The target was a bacterial transcriptional regulator: MDAVLIAKERTSLSEDAFYEIVVWQVPSPVPGSGHRFKYRLALVVRGECVLRYDNERGKGDHRHIGEREEPFAFTTLEALLTAFERDMERMLA

The starting binder was a nanobody, numbered sequentially along its chain: QVQLVESGGGLVQAGGSLRLSCAASGIIFTLSYMAWYRQDPGKQRALVARIGLSSFANYDDSVKGRFTISRDNAKNTVHLQMNSLKPEDTAVYYCNAIDIETWEEYWGQGTQVTVSS

Folding the sequences together gives this model.
Amino acid sequence: MDAVLIAKERTSLSEDAFYEIVVWQVPSPVPGSGHRFKYRLALVVRGECVLRYDNERGKGDHRHIGEREEPFAFTTLEALLTAFERDMERMLA
Amino acid sequence: QVQLVESGGGLVQAGGSLRLSCAASGIIFTLSYMAWYRQDPGKQRALVARIGLSSFANYDDSVKGRFTISRDNAKNTVHLQMNSLKPEDTAVYYCNAIDIETWEEYWGQGTQVTVSS
Repeated sequence: MDAVLIAKERTSLSEDAFYEIVVWQVPSPVPGSGHRFKYRLALVVRGECVLRYDNERGKGDHRHIGEREEPFAFTTLEALLTAFERDMERMLA
Repeated sequence: QVQLVESGGGLVQAGGSLRLSCAASGIIFTLSYMAWYRQDPGKQRALVARIGLSSFANYDDSVKGRFTISRDNAKNTVHLQMNSLKPEDTAVYYCNAIDIETWEEYWGQGTQVTVSS
């Protein structure tokens, strides 16, 4: 079976900021992740992606906060989205 | 069956306040993004405020500082506190829910808010 897009959303937060959520459900576990959700969550401020959660490119579940990149322990979509929301709150505070 | 039931709309003078409430049933509320939209005649519904799974909220620029969205996960309700109301806030306001597991979208029936000069 092909990948199924289950979420694609772009939400403007201000004149200079927006976030995007893209989630796919895939037929085989994503390389490096061990689960079947392929995702990219991004906060863009003034044209720069300042926060990203993704598991594309075979590196497993991870996040980019500014210039830092670190592993992220995936459990559920809820936990993923909640973590992204918390980081967005911190970045925009 | 999913139901979203709005309340708290009505007629208010400019500068006044209203509190909209939306009671949700038939969904897993803690797994739903909640929002308020408005609709003007002949236009598409426009986002007023959205709240994430806990406390992250975003607002249309025209209502920032005046409106506050909040959710009560224990009561399965979302609220919109509307302060410093202006005549241009007059519209039908709709409760919206998006289930994050299925990305299915649900709408309430709407509640009229009318702000007089």

Every structure and outcome here came from computation, and no affinity was measured.

Under L53K, our first step, the predicted interface became far weaker. The binder's Leu53, in CDR2, had rested against target Glu78 and made a backbone hydrogen bond to Glu85. Lysine might seem a natural partner for those acids, but the variant could not be placed reliably, suggesting that leucine's packing mattered more. We kept the starting design as the parent.

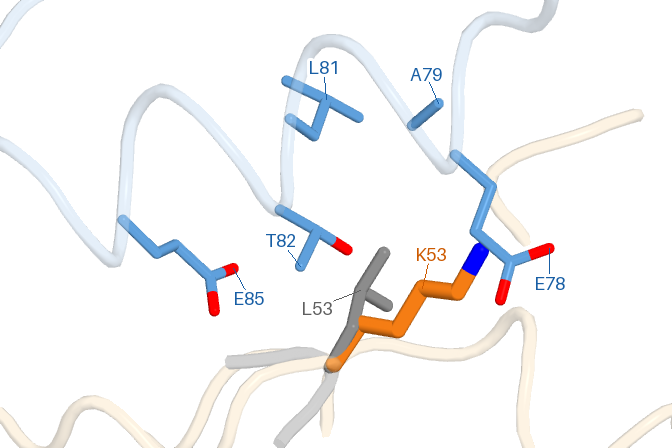
L53K laid onto the parent's pose near target Glu78 and Glu85, with the old side chain gray, the new one orange and target residues blue. Dashes in these pictures mark polar contacts in a single prediction; some don't hold up in repeat predictions, and the text doesn't count them.

When the binder took on Y33H+I100L, its modelled engagement was severely impaired. Its Tyr33, in CDR1, had leaned on target Ile21, and its Ile100, in CDR3, on Glu78 and Leu81. With a smaller ring and different branching, no convincing pose emerged, and either change could have been responsible.

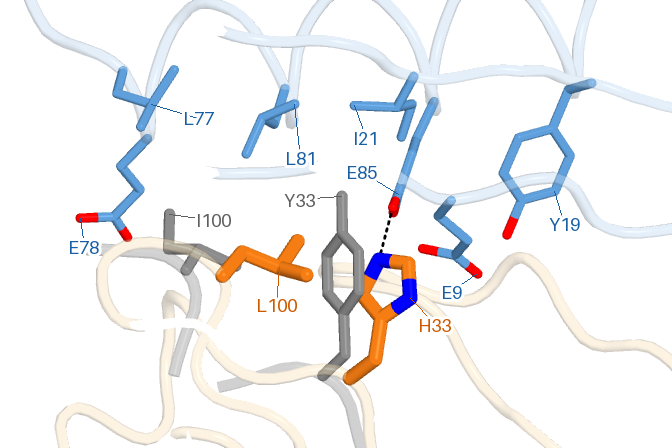
Y33H+I100L near target Ile21, Glu78 and Leu81.

With N58Y+W103V, the parent remained by far the better predicted binder. Its Asn58, in CDR2, had touched target Leu13, while Trp103, in CDR3, covered the target's Ile6, Ala7 and Leu81. Valine probably could not span that hydrophobic patch, but the pose was uncertain and the tyrosine may also have hurt.

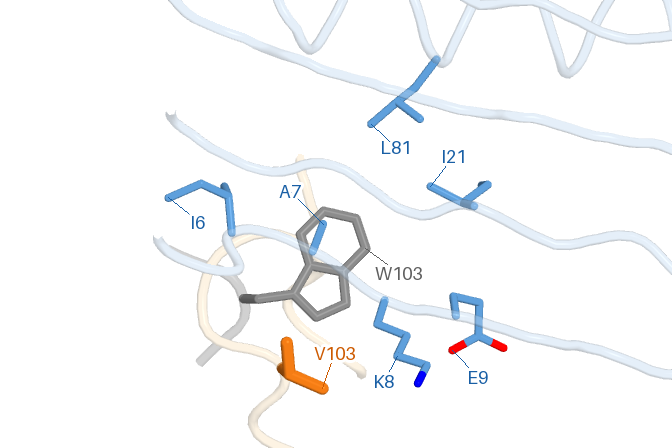
W103V near target Ile6, Ala7 and Leu81.

Under I100W, the computed interface became neither clearly stronger nor weaker. The larger side chain kept target Leu81, gave up Glu78 and reached Ala7, Glu9 and Ile21. The binder's Tyr33 and Leu53 gained contacts too, yet touching more brought no evident benefit, and the parent stayed.

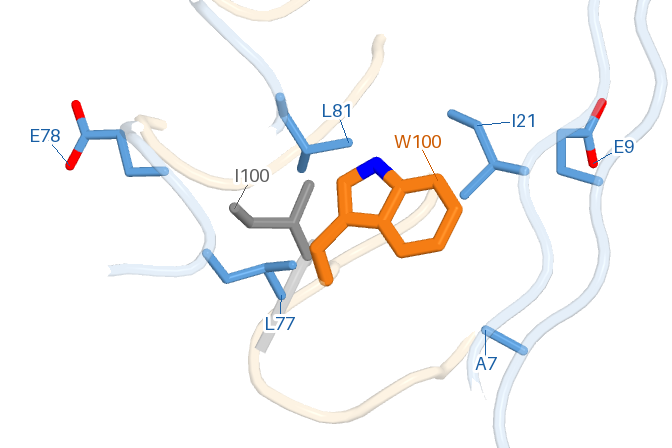
I100W among target Ala7, Glu9, Ile21 and Leu81.

Once the binder took on L31M, its predicted engagement was impaired. Leu31, in CDR1, had lain against target Glu78, whereas the methionine variant had no dependable pose. A branched, less flexible side chain may have suited that spot better.

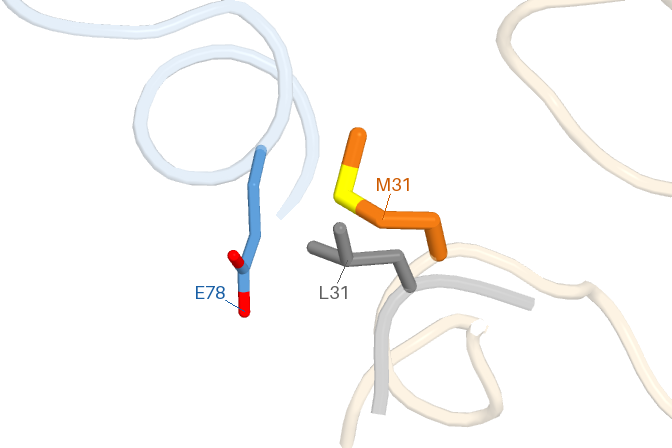
L31M beside target Glu78.

With T30R+E101N, the parent was outperformed in the prediction. The binder's Thr30, in CDR1, had only grazed target Glu78, but the longer, positive arginine formed a salt bridge with it. Position 101, in CDR3, had no stable contact before or after, and the binder's Tyr33 lost its packing on target Ile21. The bridge was a plausible cause, though removing a negative charge near an acidic target could also have helped. Both changes went forward.

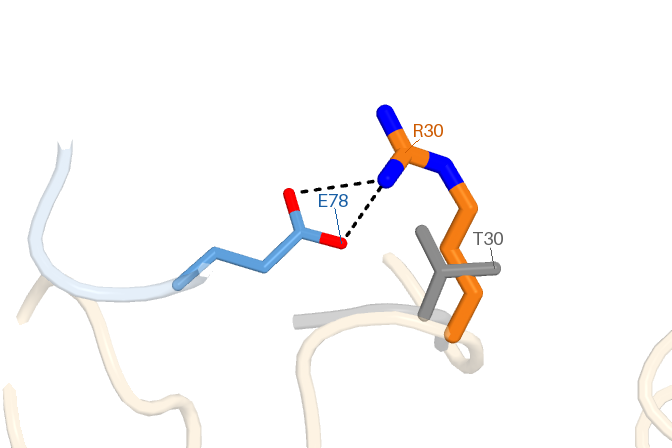
T30R beside target Glu78.

Under N58Y alone, the modelled interface became far weaker. Asparagine had sat against target Leu13, and with tyrosine the binder found no reliable placement. Perhaps this parent's CDR2 could not accommodate the ring.

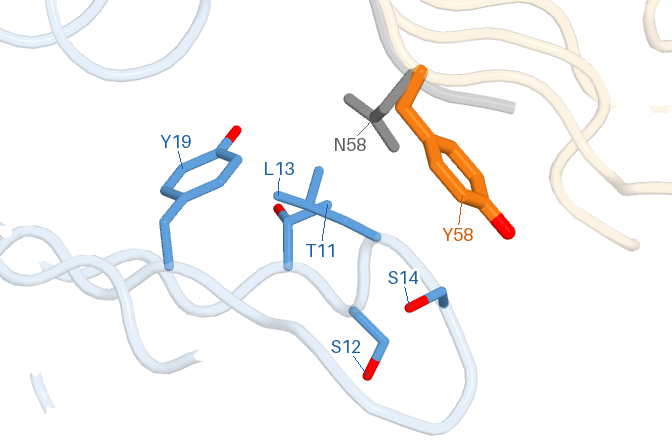
N58Y near target Thr11, Leu13 and Tyr19.

When the binder took on S55R+I100R, its expected engagement was badly impaired. Its Ser55, in CDR2, had brushed target Glu89, and its Ile100 had pressed against Glu78 and Leu81. Placing a charge against that leucine may have been costly, but the pose was unresolved and the changes came together.

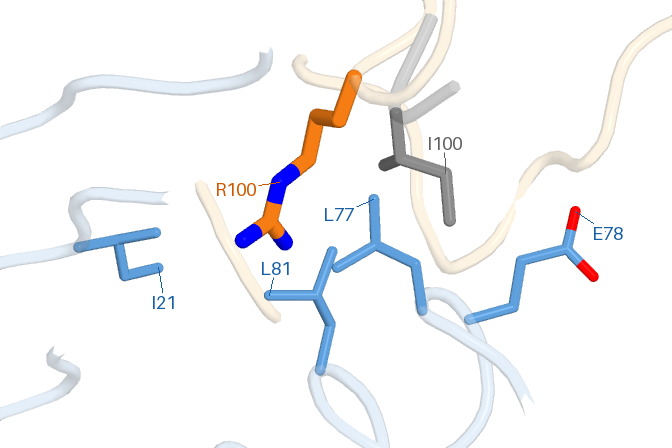
I100R near target Leu77, Glu78 and Leu81.

With R50N, the parent remained the better predicted binder. Its Arg50, in CDR2, had formed a salt bridge with target Glu9 and a hydrogen bond to Thr11. The short, neutral asparagine only skimmed the target's Thr11 and Tyr19, so the loss probably reflected polar contacts that nothing replaced.

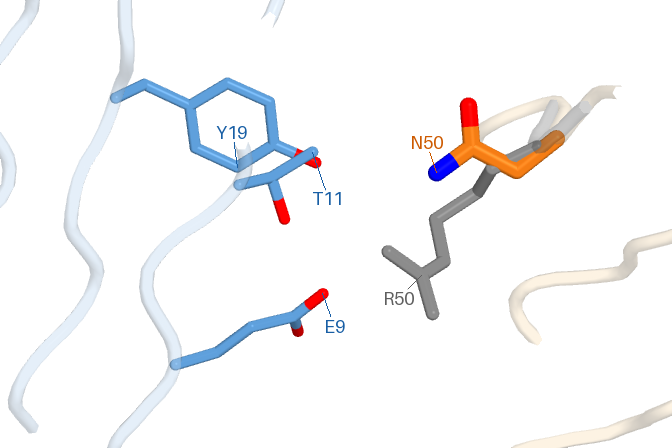
R50N near target Glu9, Thr11 and Tyr19.

Under S32H, the predicted interface became stronger. Neither side chain at this CDR1 position held a steady contact, and the binder's Ser54 actually lost its hydrogen bonds to target Glu85. The contacts did not explain the gain. His32 joined the parent.

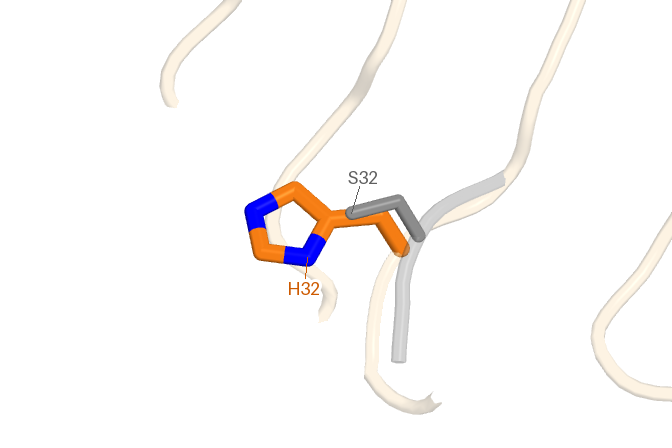
S32H, with no target residue close enough to be drawn.

When the binder took on S55R alone, its computed engagement was sharply impaired. In this parent, Ser55 had hydrogen-bonded to target Glu89. Arginine offered a complementary charge but yielded no trustworthy pose, perhaps because it was too bulky for this part of the loop.

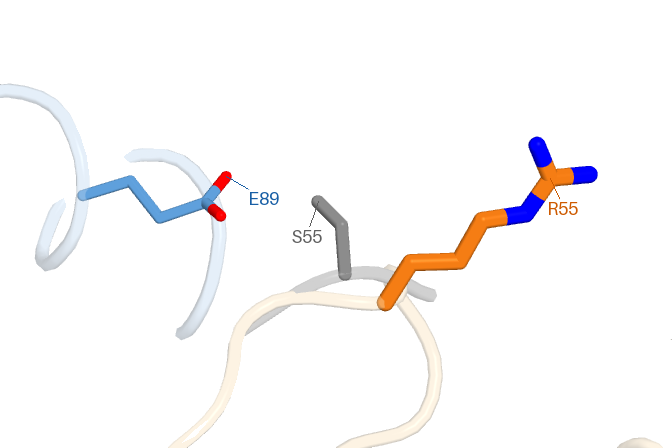
S55R laid onto the parent's pose beside target Glu89.

With Y33V+N58Q, the parent was much the better binder in the prediction. Its Tyr33 by now hydrogen-bonded to target Glu85, and its Asn58 still met Leu13. Valine removed the ring and hydroxyl, glutamine lengthened the amide side chain, and either might explain why no clear pose remained.

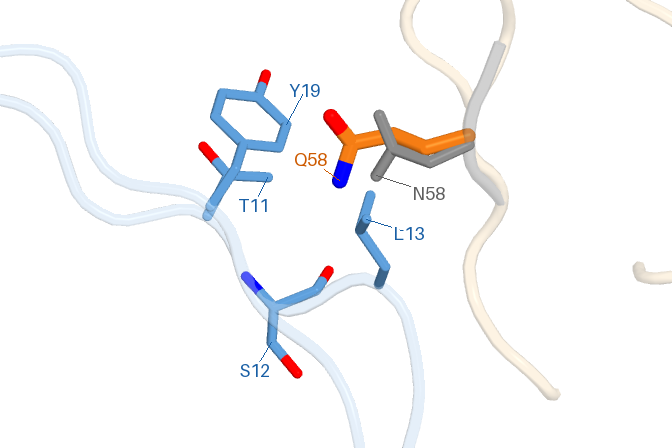
N58Q laid onto the parent's pose near target Leu13 and Tyr19.

Under R50L+G52D, the modelled interface became far weaker, with no credible pose. Leucine could not keep the bridge from the binder's Arg50 to target Glu9. Aspartate, meanwhile, put an acid where Gly52 of CDR2 had just reached target Glu85. Lost attraction and new repulsion may both have contributed.

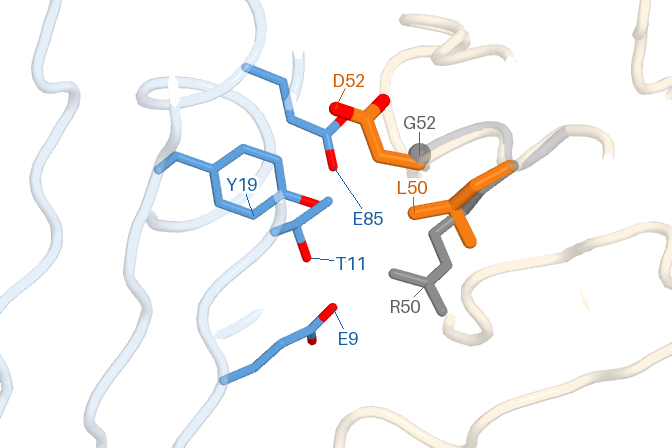
R50L+G52D laid onto the parent's pose near target Glu9 and Glu85.

When the binder took on Y33N+G52N, its predicted engagement was greatly impaired. Both positions had faced target Glu85, the tyrosine through a hydrogen bond and the glycine only faintly. Asparagines can donate hydrogen bonds, but these may have lacked the reach or geometry, and the variant's placement was uncertain.

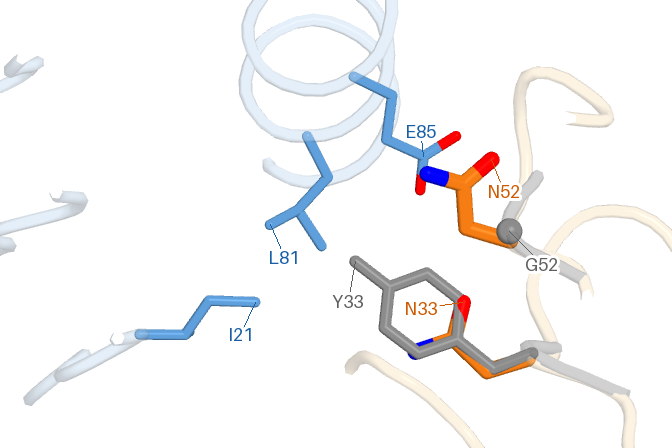
Y33N+G52N laid onto the parent's pose near target Ile21, Leu81 and Glu85.

With S55G+N58Y, the parent was outperformed as a modelled binder. Gly55 gave up serine's hydrogen bond to target Glu89 and merely brushed Glu85. The binder's Tyr58 kept target Leu13 and added Thr11 and Tyr19, hydrogen-bonding to the latter. Its Ser54 regained hydrogen bonds to target Glu85, while its Phe56 left Tyr19.

Recall that N58Y alone had fared very poorly. Glycine may have loosened the loop enough to seat the ring, although His32 had also arrived in between. Both changes were carried forward.

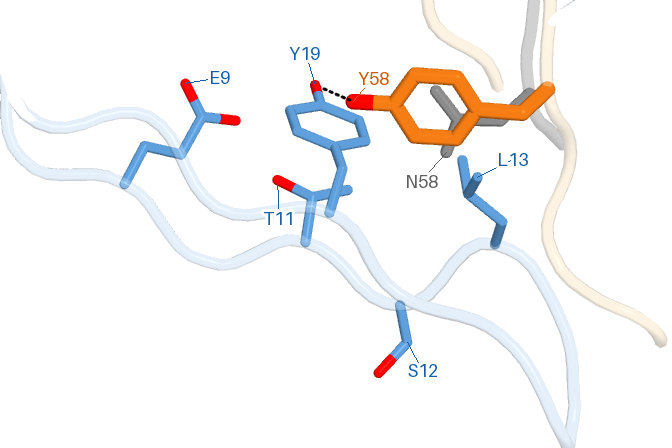
N58Y among target Glu9, Thr11, Leu13 and Tyr19.

Under G52L, the predicted interface became far stronger. Where glycine had hardly reached target Glu85, leucine packed against it, and the binder's Tyr33, Leu53 and Ser54 now did too. Its Phe56 let go of that glutamate, and its Arg50 lost the bridge to target Glu9. Glutamate has a nonpolar stem beneath its charge, and enclosing it apparently outweighed those losses. This became the parent.

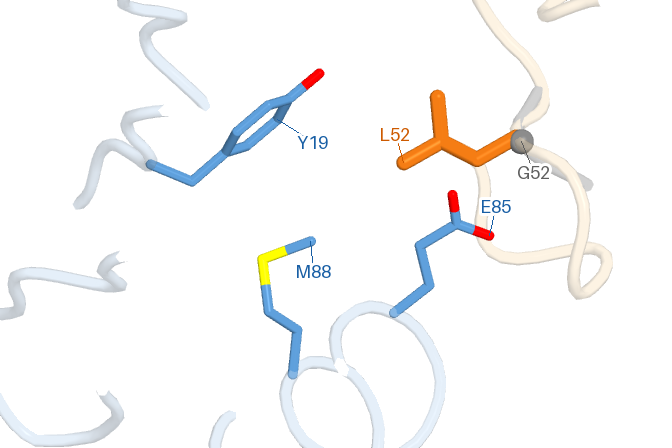
G52L near target Tyr19, Glu85 and Met88.

When the binder took on R50Y+L52K, its expected engagement was heavily impaired. Tyr50 exchanged arginine's faint contact with target Glu9 for a hydrogen bond to Tyr19. Lys52 kept target Glu85, reached Tyr19 and formed a salt bridge with Glu9. However, the binder's Tyr33 stopped packing against Glu85, and its Tyr58 lost target Thr11 and the hydrogen bond to Tyr19. The new contacts seemed to have displaced more useful ones.

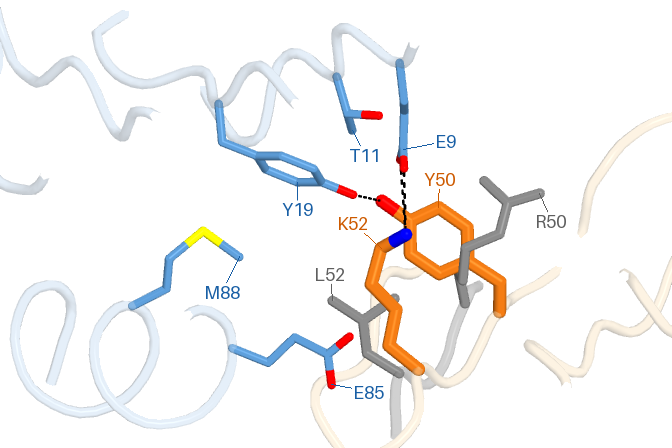
R50Y+L52K near target Glu9, Tyr19 and Glu85.

With I100V, the parent was roughly matched as a predicted binder. The shorter valine kept target Glu78 and Leu81 but lost Leu77. The binder's Arg30 also lost its bridge to target Glu78, and its Leu53 no longer packed against Glu85. Those losses apparently cost little, but with no gain, Ile100 stayed.

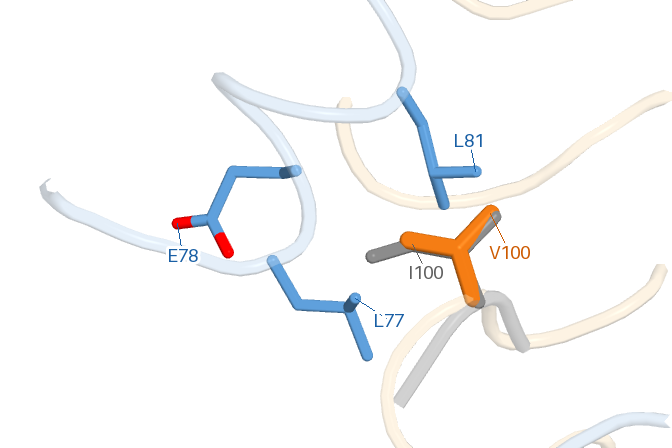
I100V near target Leu77, Glu78 and Leu81.

The best design therefore carried T30R+S32H+G52L+S55G+N58Y+E101N. It had a confidently modelled interface and was predicted to bind far better than the starting nanobody.

Its sequence was: QVQLVESGGGLVQAGGSLRLSCAASGIIFRLHYMAWYRQDPGKQRALVARILLSGFAYYDDSVKGRFTISRDNAKNTVHLQMNSLKPEDTAVYYCNAIDINTWEEYWGQGTQVTVSS

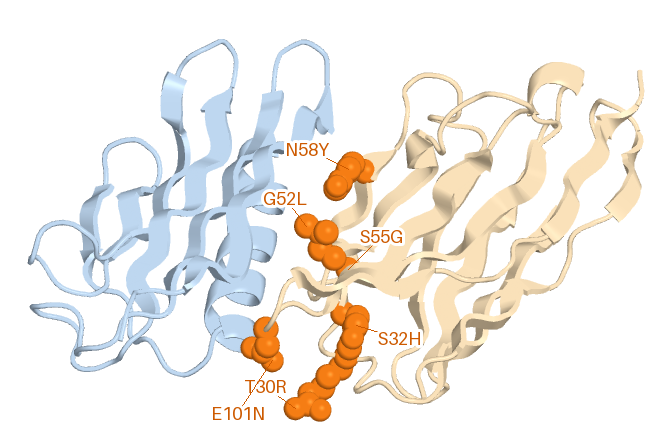
The whole final complex, with the target pale blue, the binder pale orange and the changed side chains as orange spheres.

So what did this target want? Above all, the predictions favored close packing around its helical Glu85, supplied by the binder's Tyr33, Leu52, Leu53 and Ser54, with leucine at 52 giving the clearest gain. Beside that cluster, the binder's aromatic Phe56 covered target Leu13, Met88, Glu89 and Leu92. Its Tyr58, favored in company with Gly55, lay on the target's strands, where framework Lys64 hydrogen-bonded to the backbone of Leu13.

At target Glu78, the predictions favored the binder's Leu31 and a positive Arg30, the latter tested only alongside Asn101. Around target Leu81, they favored hydrophobic side chains: Trp103, and isoleucine at 100, where valine or tryptophan did about as well. The binder's His32 helped without a steady contact.

They disfavored lysine at 53, arginine at 55, methionine at 31, and every variant that replaced Tyr33, Arg50 or Trp103, though most of those carried a second change. Acidic as this surface was, the predictions argued against trading hydrophobic packing for a positive charge.